Scientist: The surface our binder covers is a largely hydrophobic helix, the loop leading into it and a patch near the N-terminus of the target, an Rrf2 family transcriptional regulator from Alphaproteobacteria.

The target sequence is: MLRRSEKLLLAIEAVLDVALHGGGTPVSSRAVAERQNTARRYLEPAFQGLVKAGILAGVRGSDGGYVLARERRRITLADIAGAVGAGRLDEGIEPASSPLGQKVVTPLAAELADGWENLLRGVTLEDLYQRARATQKPAAKARGGDDSQPPGNADFVI

The starting minibinder, 86 residues long, is: SVSLSSLSSSDFSELAEELRERAERSRGDADVVLFLFLLLEYIAQRFVKNVKEKGDDDDDGEENREALSVLMHALSSISDIYESNV

Co-folded model of the target and the binder:
Amino acid sequence: MLRRSEKLLLAIEAVLDVALHGGGTPVSSRAVAERQNTARRYLEPAFQGLVKAGILAGVRGSDGGYVLARERRRITLADIAGAVGAGRLDEGIEPASSPLGQKVVTPLAAELADGWENLLRGVTLEDLYQRARATQKPAAKARGGDDSQPPGNADFVI
Amino acid sequence: SVSLSSLSSSDFSELAEELRERAERSRGDADVVLFLFLLLEYIAQRFVKNVKEKGDDDDDGEENREALSVLMHALSSISDIYESNV
């Protein structure tokens, strides 16, 4: 069974793959698995969660697959994490049984989990998409305009 | 925001023991064990900061050394539990 961090990274890569290779046509789970060098059995539960969460949509048919169900800028890493059960660091922690545990550990754990979730909420699929496009085609930008700063990958990698 | 600055060395020892026990009960869940380790690491760093801010030599030296020992033992114990899952 995949750990939470593995589920999250797998899901992020899958959604980004659909965004980069969709171009108006559905992307099959087989194609994503091949490009990501990942077994399909790990990807299919992630796709199911992503569809249930309204991040991806399934398309039926022989040329079916998955498309984005929302604009890239409306999909956060927190949305993706929640869709695959990886959204909260304090999930599965037993309730504190001691007064000191309740007064210190429980709120500290929640505070750290909230902080992590807020960091994920601050990064959109659009941010990752723009960074991925920049690495695939180095900027030979059209000459004639001011070069604005592209969206940053603010503290995504930990 | 939780404040740890008012906690005694015995409070830190109690927290360390509780986190160690919770990690033992969660032995089969690597995600939970890792998070408990990170919580204790944060608590231990706050303890060390509290000791440094209160001075270099006082009547609390033995209690502080004992609490540090308990914290370090708990960290090592949780680390061993985590490593047993990998």

Colleague: All the structures and binding effects here are computed rather than measured, so they may be mistaken.

Scientist: Does R25K, in the binder's first helix, make it stick better?

Colleague: No, predicted binding stays roughly where it is. Arg25 forms a salt bridge with target Glu94, while lysine finds no lasting partner, which suggests the bridge contributes little. The starting design remains the running best.

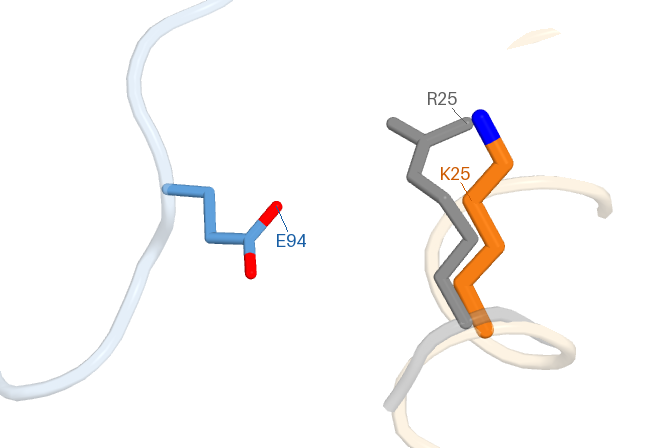
R25K beside target Glu94, with the old side chain gray, the new one orange and target residues blue. Only one of the repeated predictions is pictured each time, with dashes for its possible hydrogen bonds; the description keeps to bonds found in a majority of the models.

Scientist: Would swapping the running best for the R22M design improve it?

Colleague: Yes, it is a predicted improvement. In the first helix, Arg22 hydrogen-bonds to the backbone of target Glu94, whereas methionine rests against target Ala96 and Val105. Covering those nonpolar side chains probably outweighs the lost bond. R22M is carried forward.

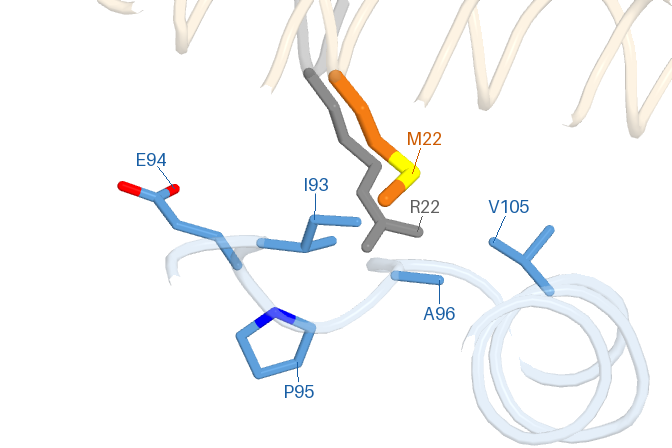
R22M near target Glu94, Ala96 and Val105.

Scientist: How does L19V/V32A/D60E/V86Q alter the interaction?

Colleague: The modelled interaction is enhanced. Binder Val19 keeps leucine's contact with target Val105, and Ala32, in the binder's second helix, retains target Ile93 but leaves Gly92. Binder positions 60 and 86 have little or no contact before or after. No single replacement can be credited, and all four enter the running best.

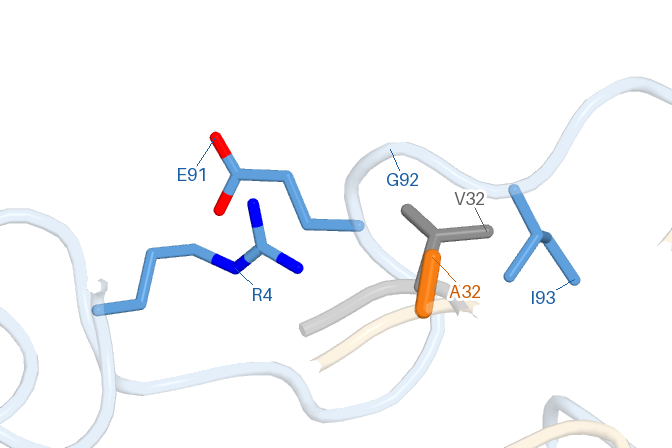
V32A beside target Gly92 and Ile93.

Scientist: How would you characterise the impact of D11A/E18L/A30V on the bound state?

Colleague: It is predicted to be greatly destabilised. Binder Glu18 hydrogen-bonds to the side chains and backbone of target Ser97 and Ser98, which leucine's side chain cannot do. Binder Ala11 only grazes target Leu100, where aspartate sits snugly, and Val30 keeps alanine's contact with target Arg3. The lost bonds are a likely cause, though not an isolated one.

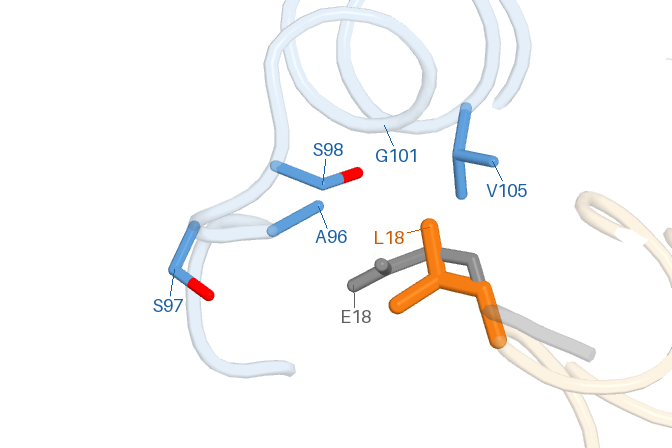
E18L near target Ser97, Ser98 and Gly101.

Scientist: Does E14D/L15M/F35Q give a tighter hold?

Colleague: No, predicted binding is far worse. Phe35, in the binder's second helix, nestles among target Leu89, Asp90, Ile93, Ala109 and Leu112, of which glutamine keeps only Leu89. Binder Asp14 largely loses target Leu100, while Met15 adds target Val105. I suspect the poorly filled hydrophobic pocket, although the other replacements may contribute.

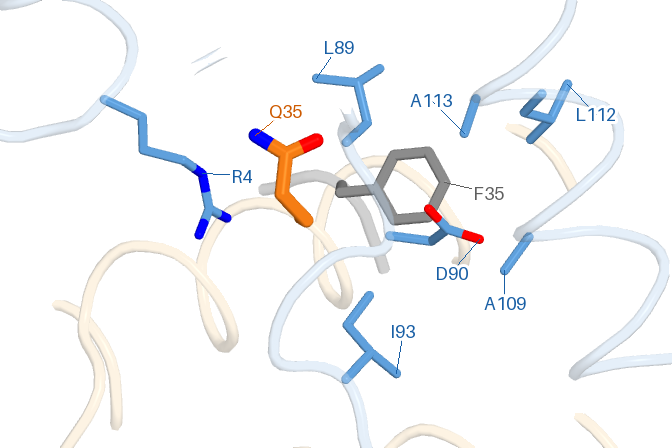
F35Q among target Leu89, Ile93, Ala109 and Leu112.

Scientist: Would D31R be an improvement on the running best?

Colleague: No, it is a large predicted setback. Asp31, early in the binder's second helix, hydrogen-bonds to the backbone of target Arg4 and Ser5 and to the Ser5 side chain. Arginine bonds instead to the backbone of target Leu89 and Glu91, and brings its positive charge close to Arg4. Repulsion and the loss of the original bonds plausibly both hurt.

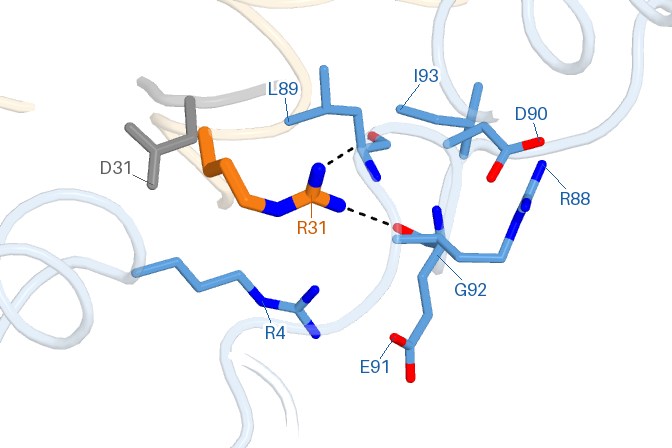
D31R near target Arg4, Leu89 and Glu91.

Scientist: What does L39H do to the interaction?

Colleague: The computed interaction is sharply diminished. Binder Leu39, in the second helix, lies against target Leu108, Ala109 and Leu112. Histidine loses Leu112 and hydrogen-bonds to the backbone of target Val105. That bond apparently cannot repay the cost of placing a polar ring on this oily surface.

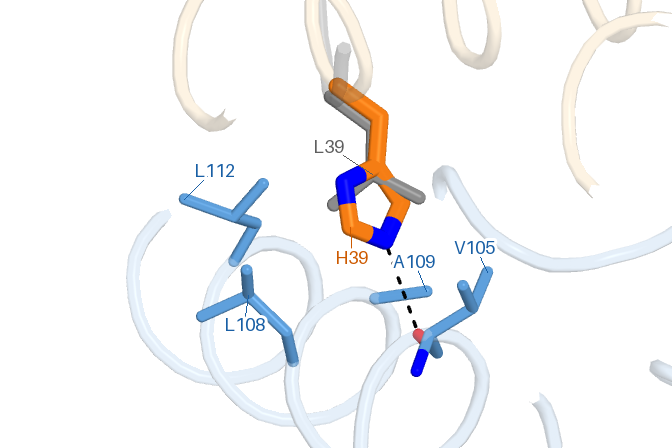
L39H against target Val105, Leu108, Ala109 and Leu112.

Scientist: How does R25M/A30E/D31Y/A32L affect the bound state?

Colleague: The modelled complex is much less stable. Binder Tyr31 leans on target Arg4 and Leu89 without aspartate's hydrogen bonds, and Met25 drops arginine's bond to the backbone of target Pro95. Binder Glu30 gains a salt bridge with target Arg3, and Leu32 reaches target Gly92. Given D31R, position 31 is the leading suspect.

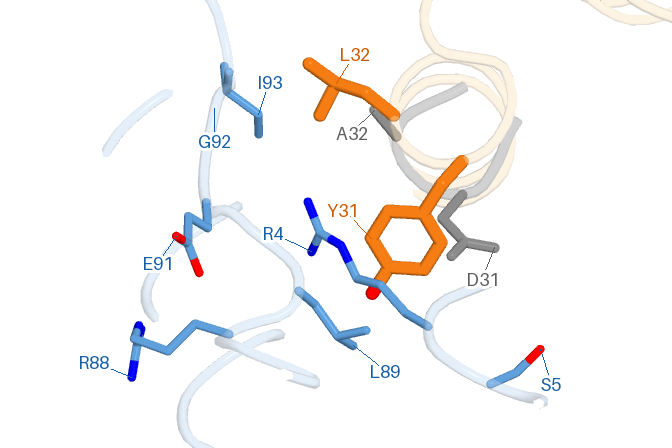
D31Y/A32L near target Arg4, Ser5, Leu89 and Gly92.

Scientist: Does the binder stick better with E18F/S26E/A30Y/F35L?

Colleague: No, it is predicted to bind far worse, and its placement is too uncertain to describe new contacts. In the running best, binder Ser26 skims the target loop and Ala30 touches target Arg3. Removing binder Glu18's hydrogen-bonding group and Phe35's pocket-filling ring could matter more, but that is conjecture.

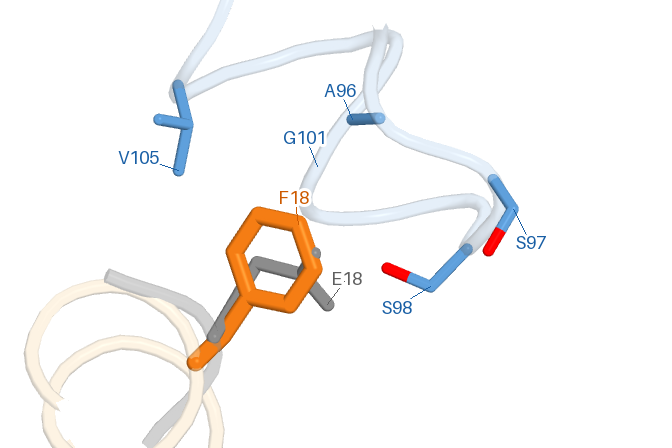
E18F with target Ala96, Ser97 and Ser98.

Scientist: Would moving to S1N/L4M/E14I/A32V improve things?

Colleague: No, the prediction is a setback. In the binder's opening loop, Asn1 gains a backbone hydrogen bond to target Glu111, and Met4 sits more fully on target Val104. Binder Ile14 keeps target Leu100, and Val32 regains target Gly92. Although binder Glu18 slips off target Gly101, the contacts do not clearly explain the decline.

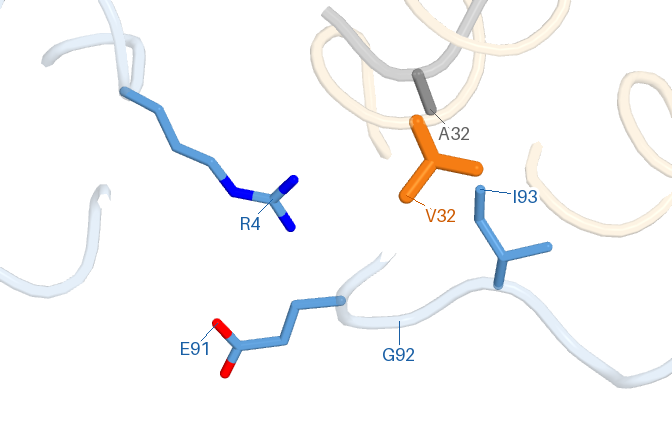
A32V beside target Gly92 and Ile93.

Scientist: Tell me how E14A/E18R/I43T changes the interaction.

Colleague: It is greatly diminished in the prediction. Of glutamate's hydrogen bonds, binder Arg18 keeps only the link to the target Ser98 side chain. The smaller Ala14 and Thr43 scarcely reach target Leu100 and Leu108, respectively. Polar and hydrophobic losses probably add up.

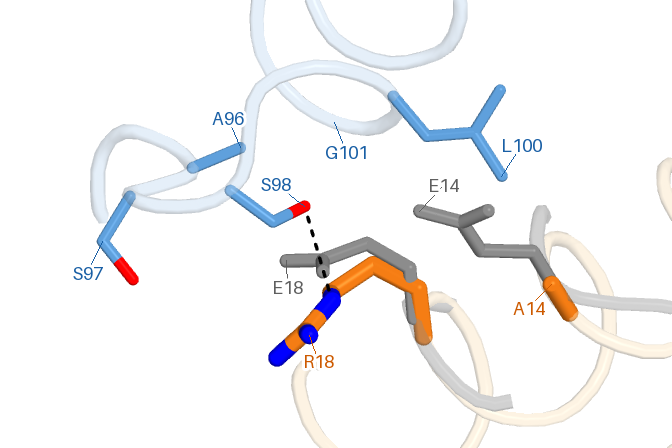
E14A/E18R near target Ser97, Ser98 and Leu100.

Scientist: What is the impact of L7T/D11K/L39F on the bound state?

Colleague: It is expected to be strongly destabilised, with no reliable bound arrangement emerging. Beforehand, binder Leu7 has no lasting contact, Asp11 touches target Leu100, and Leu39 fits against the target helix. Phenylalanine may be too bulky there, but the cause is unresolved.

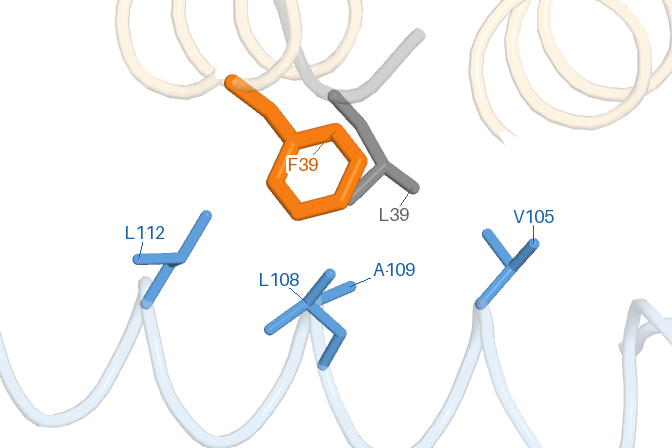
L39F with target Leu108, Ala109 and Leu112.

Scientist: Does L4F/L39V/Y42K strengthen binding?

Colleague: Yes, predicted binding improves. Binder Phe4 settles onto target Val104, which leucine only brushes. Binder Val39 retains target Leu108, Ala109 and Leu112, and Lys42 lies along target Leu108 as tyrosine does. Binder Arg25 also regains its salt bridge with target Glu94. The fuller contact at position 4 may help, but the effects are not separated. This becomes the running best.

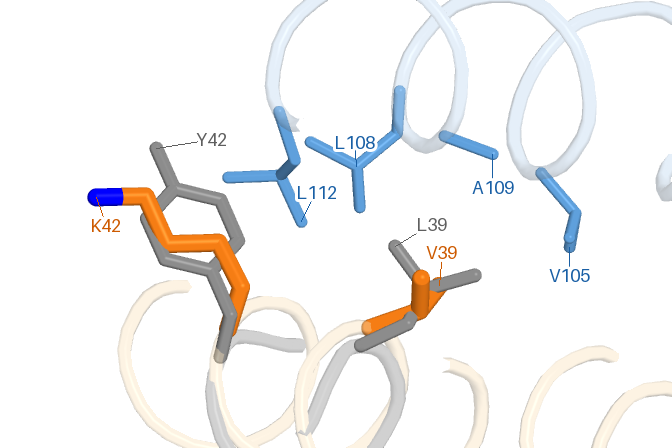
L39V/Y42K against target Leu108, Ala109 and Leu112.

Scientist: Would trading that design for its E14Q variant help?

Colleague: No, it is a lateral change in predicted binding. Glutamine touches target Leu100 just as glutamate does, so the charge at this first-helix position seems unimportant. The running best keeps Glu14.

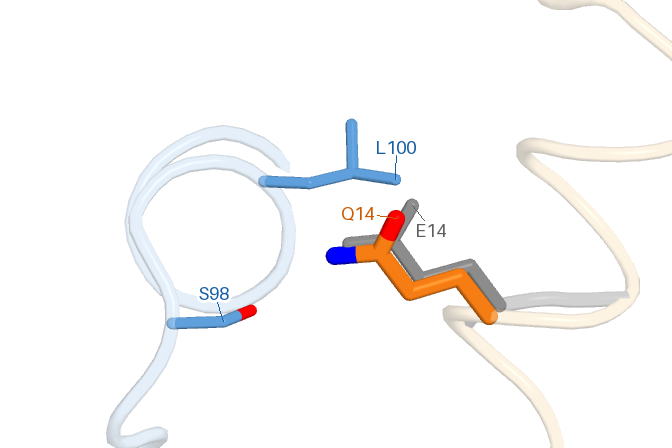
E14Q near target Ser98 and Leu100.

Scientist: How is the interaction altered by D31K/F35I/V39L?

Colleague: The modelled interaction is much weaker. Binder Lys31 loses aspartate's hydrogen bonds and puts a positive charge beside target Arg4, whose salt bridge with binder Asp29 disappears. Binder Ile35 reaches only Leu89 and Ile93 in the target pocket. Binder Leu39 keeps valine's contacts and occurs in earlier running bests, so the other two replacements look likelier causes.

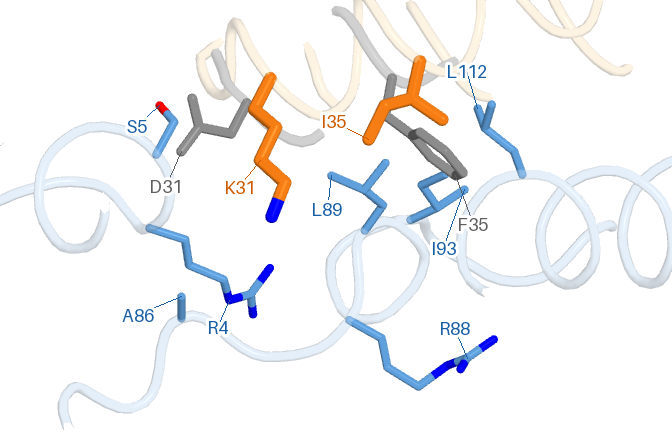
D31K/F35I near target Arg4, Ser5, Leu89 and Ile93.

Scientist: How would you describe the bound state with S84A?

Colleague: Its predicted stability is essentially unaltered. Neither serine nor alanine at this site in the binder's third helix keeps in touch with the target, which probably explains it. The replacement is not kept.

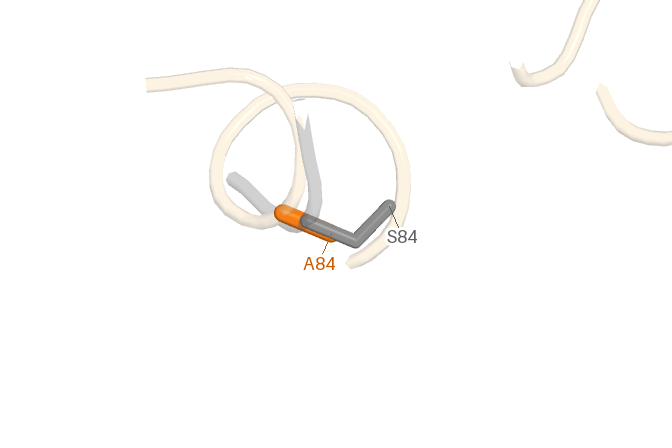
S84A, with no target residue close enough to draw.

Scientist: Does E14Q/L15H/E18I/R25K make the binder hold on better?

Colleague: No, computed binding is far worse. Binder Ile18 touches target Leu100, Gly101 and Val105 but loses glutamate's bonds to the target serines. Binder His15 adds target Val105, yet sets a polar ring against Leu100 and Val104 there. Binder Gln14 keeps its contact, and Lys25 lets go of the target loop. Since E14Q and R25K each change little alone in earlier designs, positions 15 and 18 probably account for the drop.

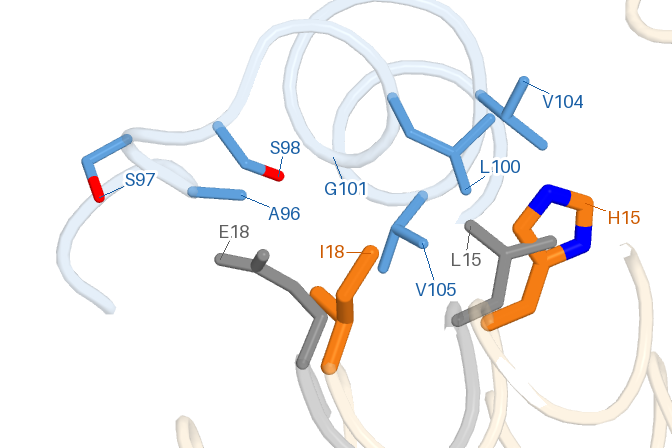
L15H/E18I near target Ser97, Ser98, Leu100 and Val104.

Scientist: Which design is best overall?

Colleague: The one combining R22M, L19V/V32A/D60E/V86Q and L4F/L39V/Y42K. It is predicted to bind far better than the start, with a confidently modelled interface.

Its sequence is: SVSFSSLSSSDFSELAEEVREMAERSRGDADAVLFLFLVLEKIAQRFVKNVKEKGDDDDEGEENREALSVLMHALSSISDIYESNQ

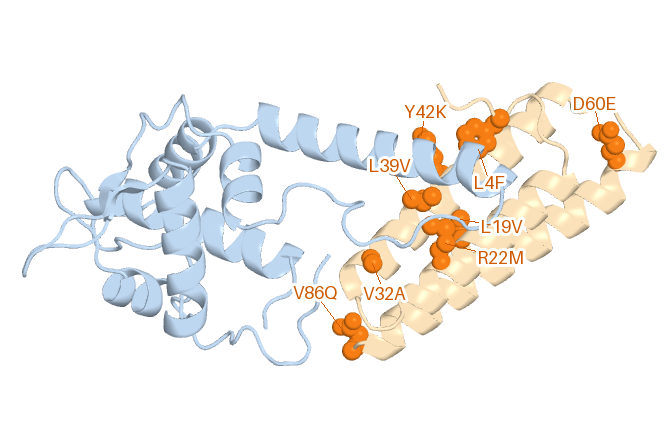
The whole final complex, with the target pale blue, the binder pale orange and side chains that differ from the start as orange spheres.

Scientist: So what does this target want from a binder?

Colleague: The predictions favor a hydrophobic face flanked by acidic hydrogen-bond acceptors. Binder Glu18 engages target Ser97 and Ser98, and binder Asp31 engages target Arg4 and Ser5. Between them, the favored binder has aromatic Phe35 in the pocket around target Leu89 and Ile93, Met22 over target Ala96 and Val105, and valine or leucine at position 39 against the target helix. Binder Phe4, Leu15, Val19, Leu36 and Ile43 extend that face, while positions 14, 25 and 84 tolerate the conservative replacements tried alone.

The clearest things to avoid for predicted binding are a positive charge at binder position 31 and a polar ring at 39. Designs with several replacements also argue, less directly, against giving up Glu18, shrinking Phe35 or putting a bulky aromatic at 31 or 39.